Fitting an antibody to a Ryr domain protein

How can an antibody grip a surface where charged side chains lie beside nonpolar ones? Covering nonpolar groups is generally favorable, but polar groups stripped of water need new partners. The helices and loops of a ryanodine receptor Ryr domain-containing protein from Lachnospiraceae pose this problem.

The target sequence, possibly one domain of that protein: MVEKETEKLSDNMWKDLEQIAENVHNAWAQERLRQGWRYGSIYDRTDKTHPSLIPYGDLTELEKQVDRETALQVIRSLIRLGYRIEKE

The starting antibody Fv: VH: EVQLVQSGAEVKKPGESLKISCKGSGYDFDDYLIGWVRQMPGKGLEWMGVIWPRYSQTRYSPSFQGQVTISADKSISTAYLQWSSLKASDTAMYYCARENLLTLLGKDDEYEEVWGKGTTVTVSS VL: QSVLTQPPSASGTPGQRVTISCSGSSSNFFIYGLYWYQQLPGTAPKLFIYRINERASGVPDRFSGSKSGTSASLAISGLRSEDEADYYCAALDKKLGVGVFGTGTKVTVL

Here is the predicted structure of the unmutated complex.
Amino acid sequence: MVEKETEKLSDNMWKDLEQIAENVHNAWAQERLRQGWRYGSIYDRTDKTHPSLIPYGDLTELEKQVDRETALQVIRSLIRLGYRIEKE
Amino acid sequence: EVQLVQSGAEVKKPGESLKISCKGSGYDFDDYLIGWVRQMPGKGLEWMGVIWPRYSQTRYSPSFQGQVTISADKSISTAYLQWSSLKASDTAMYYCARENLLTLLGKDDEYEEVWGKGTTVTVSS
Amino acid sequence: QSVLTQPPSASGTPGQRVTISCSGSSSNFFIYGLYWYQQLPGTAPKLFIYRINERASGVPDRFSGSKSGTSASLAISGLRSEDEADYYCAALDKKLGVGVFGTGTKVTVL
């Protein structure tokens, strides 16, 4: 059962989730910057401004939770595909 | 097809408890937020709160904190809105809506919302 | 508390342009964009505009959104009788992590 296997992720992976979430954020931010987006206090597609184009540590908990969920979805996908994930 | 099916209309008296439901189908229930919206007769829309079922994380608008309980049972893909003691002022239409947090934060290019048809709650003596 | 303020009503004749404003008392409501919903009598709200100026699927292009400072606007060009409805702006409150609806505007087609 995918949900049950996900619930058994190692304590080390849960502990590391924040670092993985930061990398998710950084990858998203780098791609937005490459496309010409910049920081702006208000989202605007025409001006290409996004309020989340700031360091991960300055994000709200709601914003960080999105990155954590993205990281978890990648991990869950690997488990569904039959990978075993262990930290050395 | 993605659907939110809400429980049927309720007629209650002040002081009674009530739990109404919102069942999601056609998608992975844990991946999306479920929000609850109140509309009192002849009045506007009010967000009451939201739950992320995977984490059992709830957030309430200040007017509703401590007034209702939002919960979910992931095993049956169902979110709940619950009162321990109804008041006449709880008479309203209650909608549930599915939201994707990525799209709310402008991190996804496509946006689709799904709404239930609503549950009418009437509280009268 | 809801802090997104809309005029209570707006009206026009068929073919006219109607504009509805939405003003926030706090800058944290507009950070992730602003949304507009149409609610026909007896139905659930329907998303028309997301993130300031992006139309939801199936929404006619006579509906448009814009912003200026701390205010957002919904414009309905070429007003039609089927546009008679209640319209709500909405935003995510960054601090609370929950949505907020505006006070609502009843649009009447004369």
């Amino acid at each position: 059962m995918v949900e049950k296997e996900t619930e058994k992720l190692s304590d080390n992976m849960w502990k590391d989730l924040e670092q993985i979430a930061e990398n998710v954020h950084n990858a998203w931010a780098q791609e937005r910057l490459r496309q010409g987006w910049r920081y702006g206090s208000i989202y605007d597609r025409t001006d290409k401004t996004h309020p989340s184009l700031i360091p991960y540590g300055d994000l709200t908990e709601l914003e960080k939770q999105v990155d954590r969920e993205t990281a978890l979805q990648v991990i869950r996908s690997l488990i569904r595909l039959g990978y075993r994930i262990e930290k050395e | 097809e993605v659907q939110l099916v809400q429980s049927g209309a309720e007629v209650k008296k002040p002081g009674e408890s009530l739990k109404i439901s919102c069942k999601g189908s056609g998608y992975d229930f844990d991946d999306y937020l479920i929000g609850w919206v109140r509309q009192m007769p002849g009045k506007g829309l009010e967000w009451m709160g939201v739950i992320w079922p995977r984490y059992s994380q709830t957030r309430y608008s200040p007017s509703f904190q401590g007034q209702v309980t939002i919960s979910a049972d992931k095993s049956i893909s169902t979110a709940y809105l619950q009162w321990s003691s109804l008041k006449a002022s709880d008479t309203a239409m209650y909608y549930c809506a599915r939201e994707n947090l990525l799209t709310l934060l402008g991190k996804d290019d496509e946006y689709e919302e799904v709404w239930g048809k609503g549950t009418t709650v009437t509280v009268s003596s | 508390q809801s802090v997104l303020t809309q005029p209570p009503s707006a009206s026009g004749t068929p073919g006219q342009r109607v504009t509805i404003s939405c003003s926030g008392s706090s800058s944290n409501f507009f950070i992730y964009g602003l949304y507009w919903y149409q609610q026909l009598p007896g139905t659930a709200p329907k998303l028309f505009i997301y993130r300031i100026n992006e139309r939801a699927s199936g929404v006619p292009d006579r509906f448009s959104g814009s912003k200026s400072g701390t205010s957002a606007s919904l414009a309905i060009s070429g007003l039609r009788s089927e546009d008679e409805a209640d319209y709500y702006c909405a935003a995510l409150d960054k601090k609370l992590g929950v949505g907020v609806f505006g006070t609502g505007t009843k649009v009447t087609v004369l």

All structures and binding effects here are computed, and none has been tested by experiment. Numbering is sequential along each chain, and antibody residues are marked heavy or light. Each candidate makes a substitution in the reference, the best design so far, and only improvements are carried forward.

Heavy G106, in CDR-H3, hydrogen-bonds through its backbone to target R32 and H50. What does heavy G106H do?

Result: It is predicted to diminish binding greatly. The candidate has no reliable modeled placement, so its contacts cannot be read. Glycine may allow a close approach or backbone shape that histidine cannot.

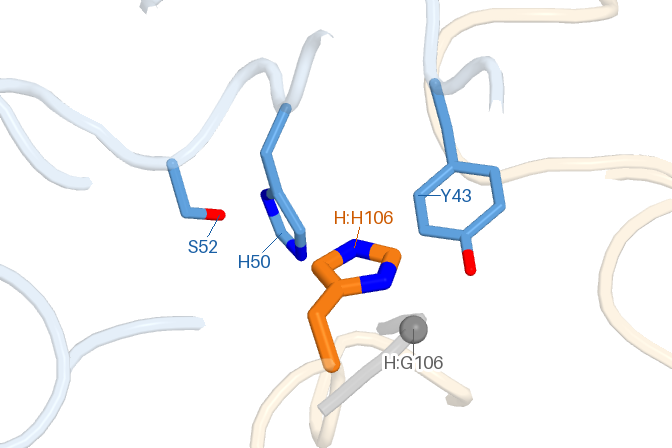
Heavy G106H is shown with the old residue in gray, the new side chain in orange, and target Y43, H50 and S52 in blue. These views use one predicted model apiece and draw its polar contacts as dashes; the description keeps to bonds found in a majority of the models.

Light I31, in CDR-L1, rests against target P51 and forms a backbone-to-backbone hydrogen bond with target Y43. How does light I31G fare?

Result: Predicted affinity rises, and this candidate becomes the reference. The backbone bond survives without the P51 contact. Elsewhere, heavy Y55 and Q57 gain hydrogen bonds to target R76 and Q65, respectively. Removing the side chain may let the antibody settle more favorably.

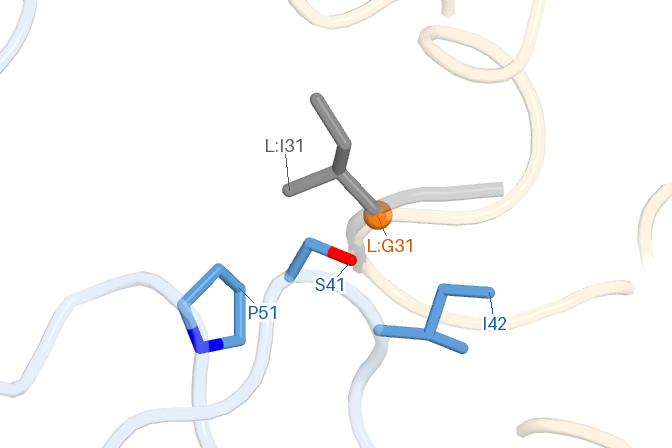
Light I31G appears beside target S41, I42 and P51.

Heavy D30, in CDR-H1, has no lasting contact with the target. Does removing its charge with heavy D30A matter?

Result: The substitution is predicted to be harmless but brings no gain. Alanine also finds no partner, which probably explains the indifference. A new salt bridge between light K67 and target D47 gives no evident advantage.

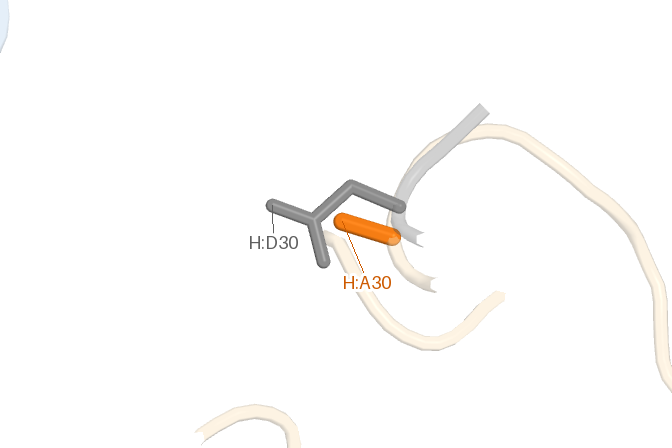
Heavy D30A is shown with no target residue near enough to draw.

In the current reference, the backbone of heavy G106 hydrogen-bonds to target H50. What follows from heavy G106Q?

Result: This candidate is expected to be a much weaker binder. Glutamine loses that bond and only grazes target W28, R32 and H50. Since both a ring and a flexible chain fare badly, the position probably needs glycine's small size or backbone freedom.

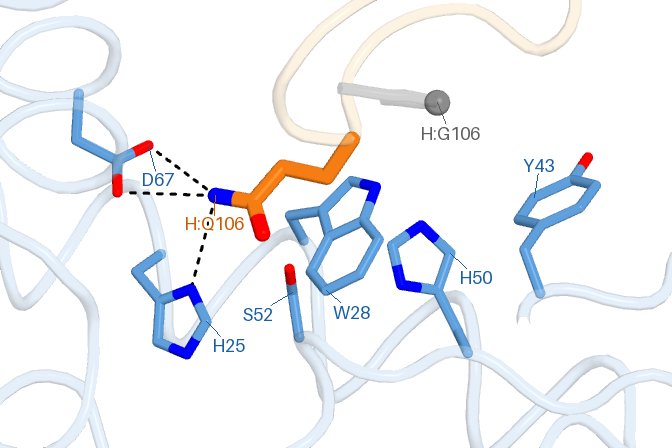
Heavy G106Q is drawn among target H25, W28, Y43, H50, S52 and D67.

Heavy Y55, in CDR-H2, lies against target E69 and hydrogen-bonds to it and to target R76. What is the effect of heavy Y55V?

Result: It is expected to hurt. Valine makes neither bond and hardly reaches E69. A short nonpolar side chain likely offers too little to this charged stretch of helix.

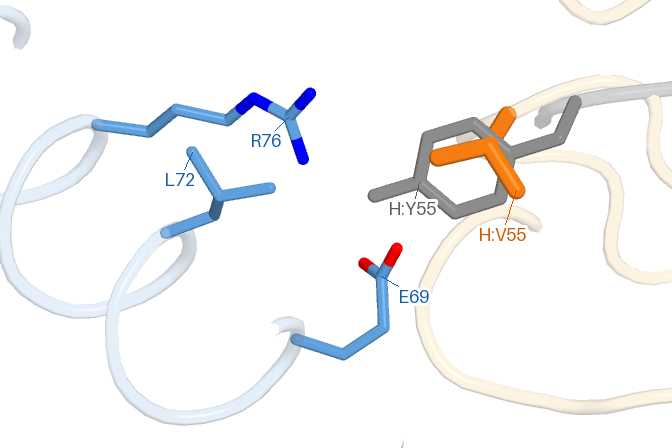
Heavy Y55V is shown with target E69, L72 and R76.

Heavy W52, also in CDR-H2, presses against target Q65 and E69. How does a different aromatic ring, heavy W52Y, compare?

Result: Predicted affinity falls. Tyrosine keeps both contacts and adds a hydrogen bond to E69, while heavy Y55 loses its bond to target R76. The broader indole may cover the helix better, and a new hydrogen bond need not repay the cost of displacing water.

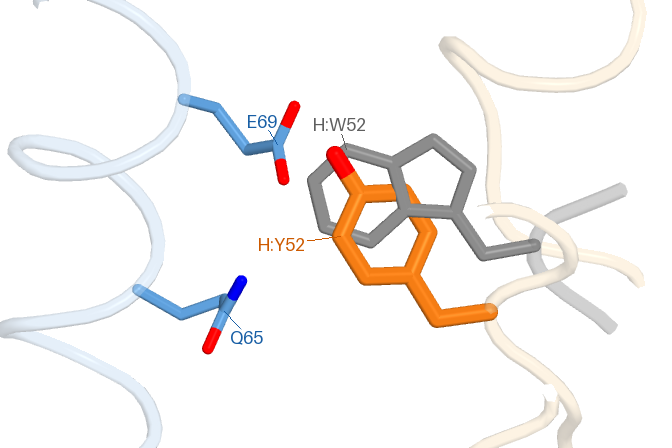
Heavy W52Y appears alongside target Q65 and E69.

Heavy L101, in CDR-H3, sits on the nonpolar target residues L62 and V66. What happens with its isomer, in heavy L101I?

Result: The substitution is predicted to be harmful. Isoleucine touches the same residues, but among other shifts heavy L105 leaves target L62 and heavy D109 loses a salt bridge to target R32. Branching nearer the backbone may disturb the loop's fit.

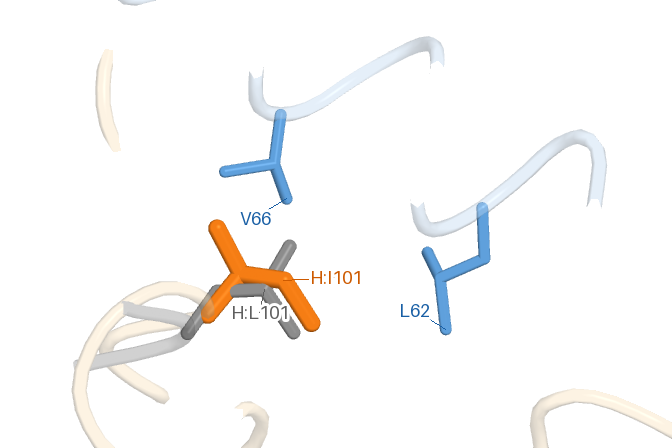
Heavy L101I is drawn with target L62 and V66.

Heavy D109, in CDR-H3, pairs its negative charge with target R32. What comes of heavy D109G?

Result: Predicted affinity holds about level, so the reference stands. Glycine makes no persistent contact, suggesting that the salt bridge is worth little overall. The bond from heavy Y55 to target R76 also disappears, which cautions against blaming earlier setbacks on its loss.

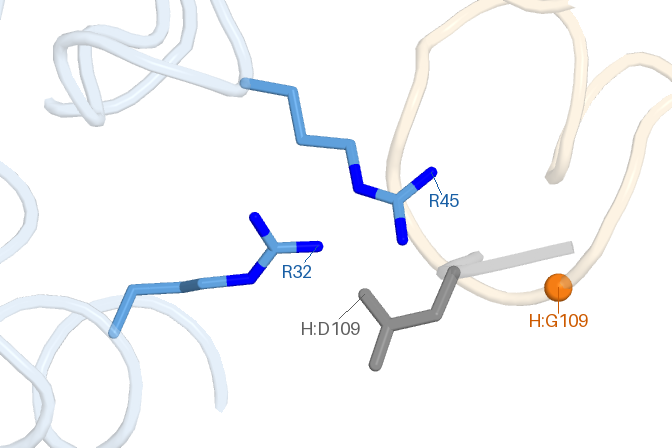
Heavy D109G is shown near target R32 and R45.

Heavy R54, in CDR-H2, leans on target R76, bringing like charges together. How does heavy R54V affect binding?

Result: It is predicted to diminish binding. Valine merely brushes target E69 and R76. Any relief from repulsion seems outweighed by the loss of arginine's reach, and perhaps of its positive charge near E69.

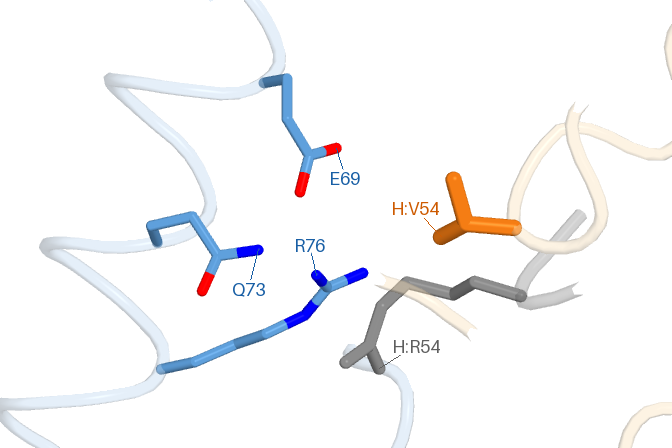
Heavy R54V appears with target E69, Q73 and R76.

Heavy L102, in CDR-H3, makes nonpolar contact with target V66. What does heavy L102Y change?

Result: It is predicted to boost binding and joins light I31G in the reference. Tyrosine still covers V66, and it hydrogen-bonds to the target backbone at V66 and T70 and to the T70 side chain. Heavy K107 also gains contact with V66. The likely advantage is a ring that preserves packing while carrying a hydroxyl to polar partners.

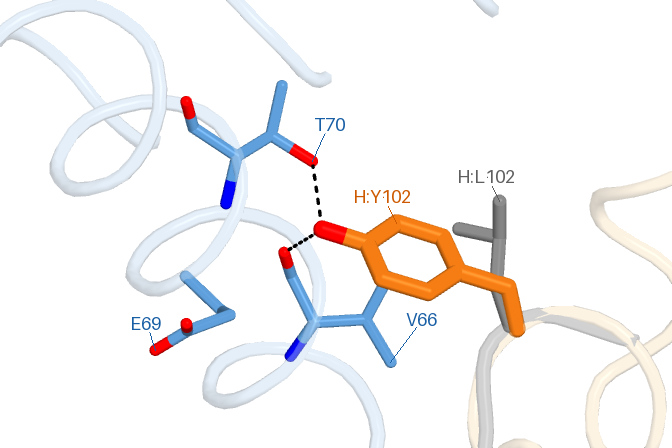
Heavy L102Y is drawn beside target V66, E69 and T70.

Heavy Q57, in CDR-H2, shares a hydrogen bond with target Q65. Where does heavy Q57H leave the design?

Result: The candidate is expected to bind about as well and is not kept. Histidine has no stable target contact, so the glutamine bond probably adds little, perhaps because water serves equally well.

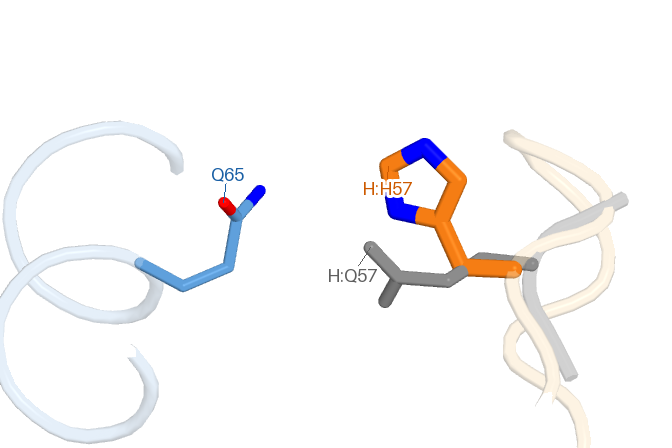
Heavy Q57H is shown with target Q65.

Light Y32, in CDR-L1, nestles against target P51 and E63 and hydrogen-bonds to the latter. What is expected of light Y32D?

Result: Predicted affinity falls sharply, and no trustworthy bound arrangement emerges. Plausibly, aspartate both removes the ring that covers the proline and puts a negative charge beside the glutamate.

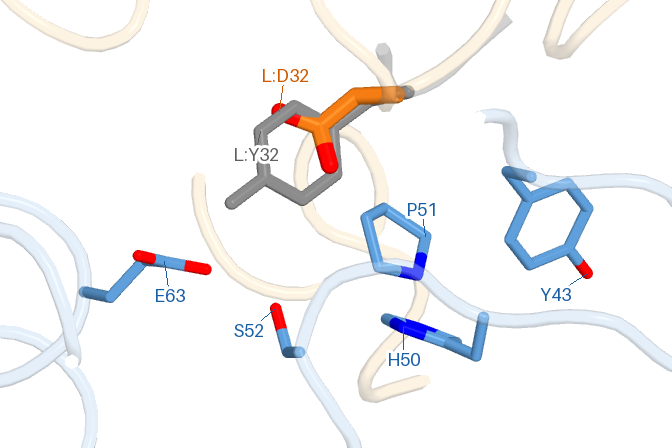
Light Y32D appears among target Y43, H50, P51, S52 and E63.

Heavy R54 now forms a salt bridge with target E69 while still lying against target R76. How does heavy R54Y perform?

Result: This candidate is expected to be a weaker binder. Tyrosine keeps the R76 contact but gives up the salt bridge, and a new one between heavy D31 and target R76 does not make up the difference. Taken with valine, this suggests that the position favors length and positive charge together.

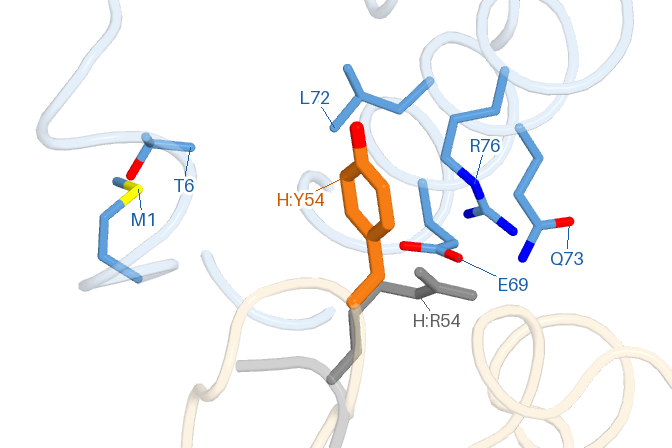
Heavy R54Y is drawn with target residues including E69, L72, Q73 and R76.

Heavy Y55 still rests on target E69 and hydrogen-bonds to target E69 and R76. What if heavy Y55F removes just its hydroxyl?

Result: The substitution is expected to hurt. Phenylalanine makes neither bond and lies against target L72 instead. Valine and phenylalanine both lack the hydroxyl, which points to its bond with E69 as a likely part of tyrosine's value.

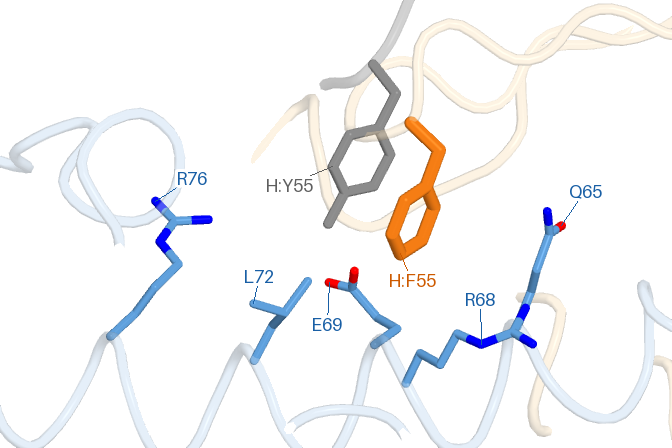
Heavy Y55F is shown beside target Q65, R68, E69, L72 and R76.

Heavy L101 continues to contact target L62 and V66. What is the consequence of heavy L101P?

Result: It is predicted to be helpful and is carried into the reference. Proline only skims V66, but heavy W52 now extends over both L62 and V66. Unlike isoleucine, the compact proline may make room for the tryptophan, and it may also steady the loop.

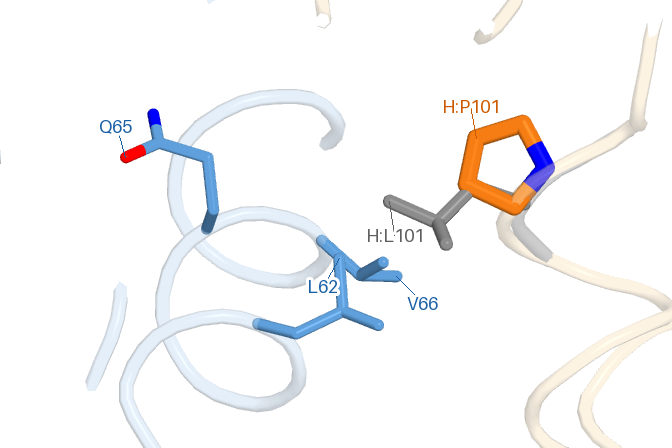
Heavy L101P appears next to target L62, Q65 and V66.

In this reference, heavy D30 lies near another negative charge, target E3. What does heavy D30A do in this setting?

Result: Predicted affinity is essentially unchanged, and aspartate stays. Alanine removes the like-charge pairing and makes no lasting contact, so any repulsion there is probably weak.

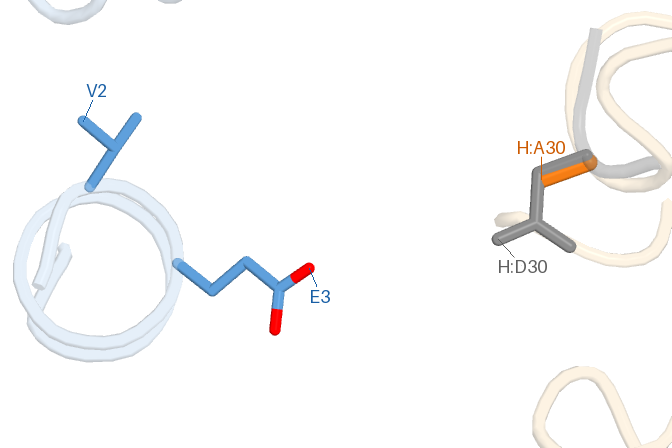
Heavy D30A is drawn near target V2 and E3.

Heavy W52 now spans target L62, Q65, V66 and E69. How does heavy W52F turn out?

Result: It is predicted to be very harmful. Phenylalanine retains only the E69 contact, and heavy Y102 loses its hydrogen bond to the backbone of target V66. Both smaller aromatics fall short here, suggesting that the breadth of the indole matters.

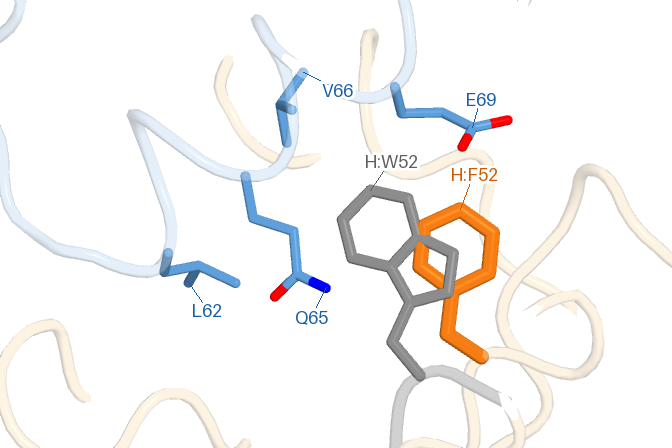
Heavy W52F is shown with target L62, Q65, V66 and E69.

The best design overall is light I31G + heavy L102Y + heavy L101P, which is expected to be a much stronger binder than the starting antibody and has a confidently modeled interface.

Its sequence: VH: EVQLVQSGAEVKKPGESLKISCKGSGYDFDDYLIGWVRQMPGKGLEWMGVIWPRYSQTRYSPSFQGQVTISADKSISTAYLQWSSLKASDTAMYYCARENPYTLLGKDDEYEEVWGKGTTVTVSS VL: QSVLTQPPSASGTPGQRVTISCSGSSSNFFGYGLYWYQQLPGTAPKLFIYRINERASGVPDRFSGSKSGTSASLAISGLRSEDEADYYCAALDKKLGVGVFGTGTKVTVL

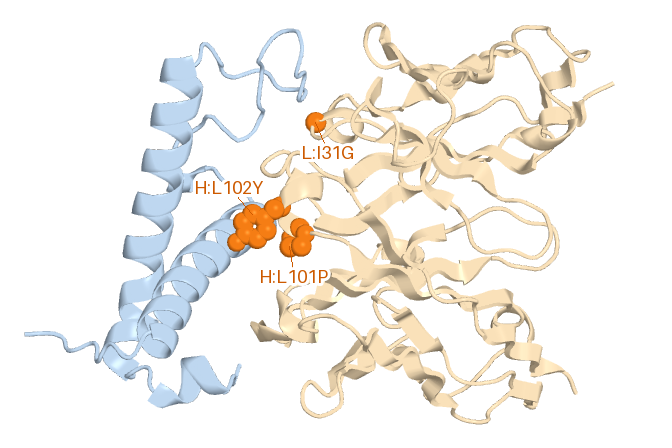
The final complex shows the target in pale blue, the antibody in pale orange, and the side chains that differ from the start as orange spheres.

What, then, does this target want? Along the target helix from L62 to R76, the predictions favor broad packing combined with well-placed polar groups. That means tryptophan at heavy 52, with a compact proline at heavy 101, and tyrosine at heavy 102 to cover target V66 and bond to target T70. Target E69 is best served by arginine at heavy 54 and a tyrosine hydroxyl at heavy 55.

At the target loop that includes Y43 and H50, the predictions favor backbone hydrogen bonds from glycines at light 31 and heavy 106, with tyrosine at light 32 linking target P51 to target E63. The modeled interface also retains heavy L105 against target V66, and salt bridges from heavy K107, light E54 and light K67 to target D67, R45 and D44, respectively, though no candidate tests them. Heavy 30, 57 and 109 tolerate the substitutions tried.

The predictions argue against bulk at heavy 106, an acid at light 32, smaller rings at heavy 52, isoleucine at heavy 101, and loss of the charge at heavy 54 or the hydroxyl at heavy 55. They favor judging each side chain by how it lets its neighbors fit as well as by what it touches.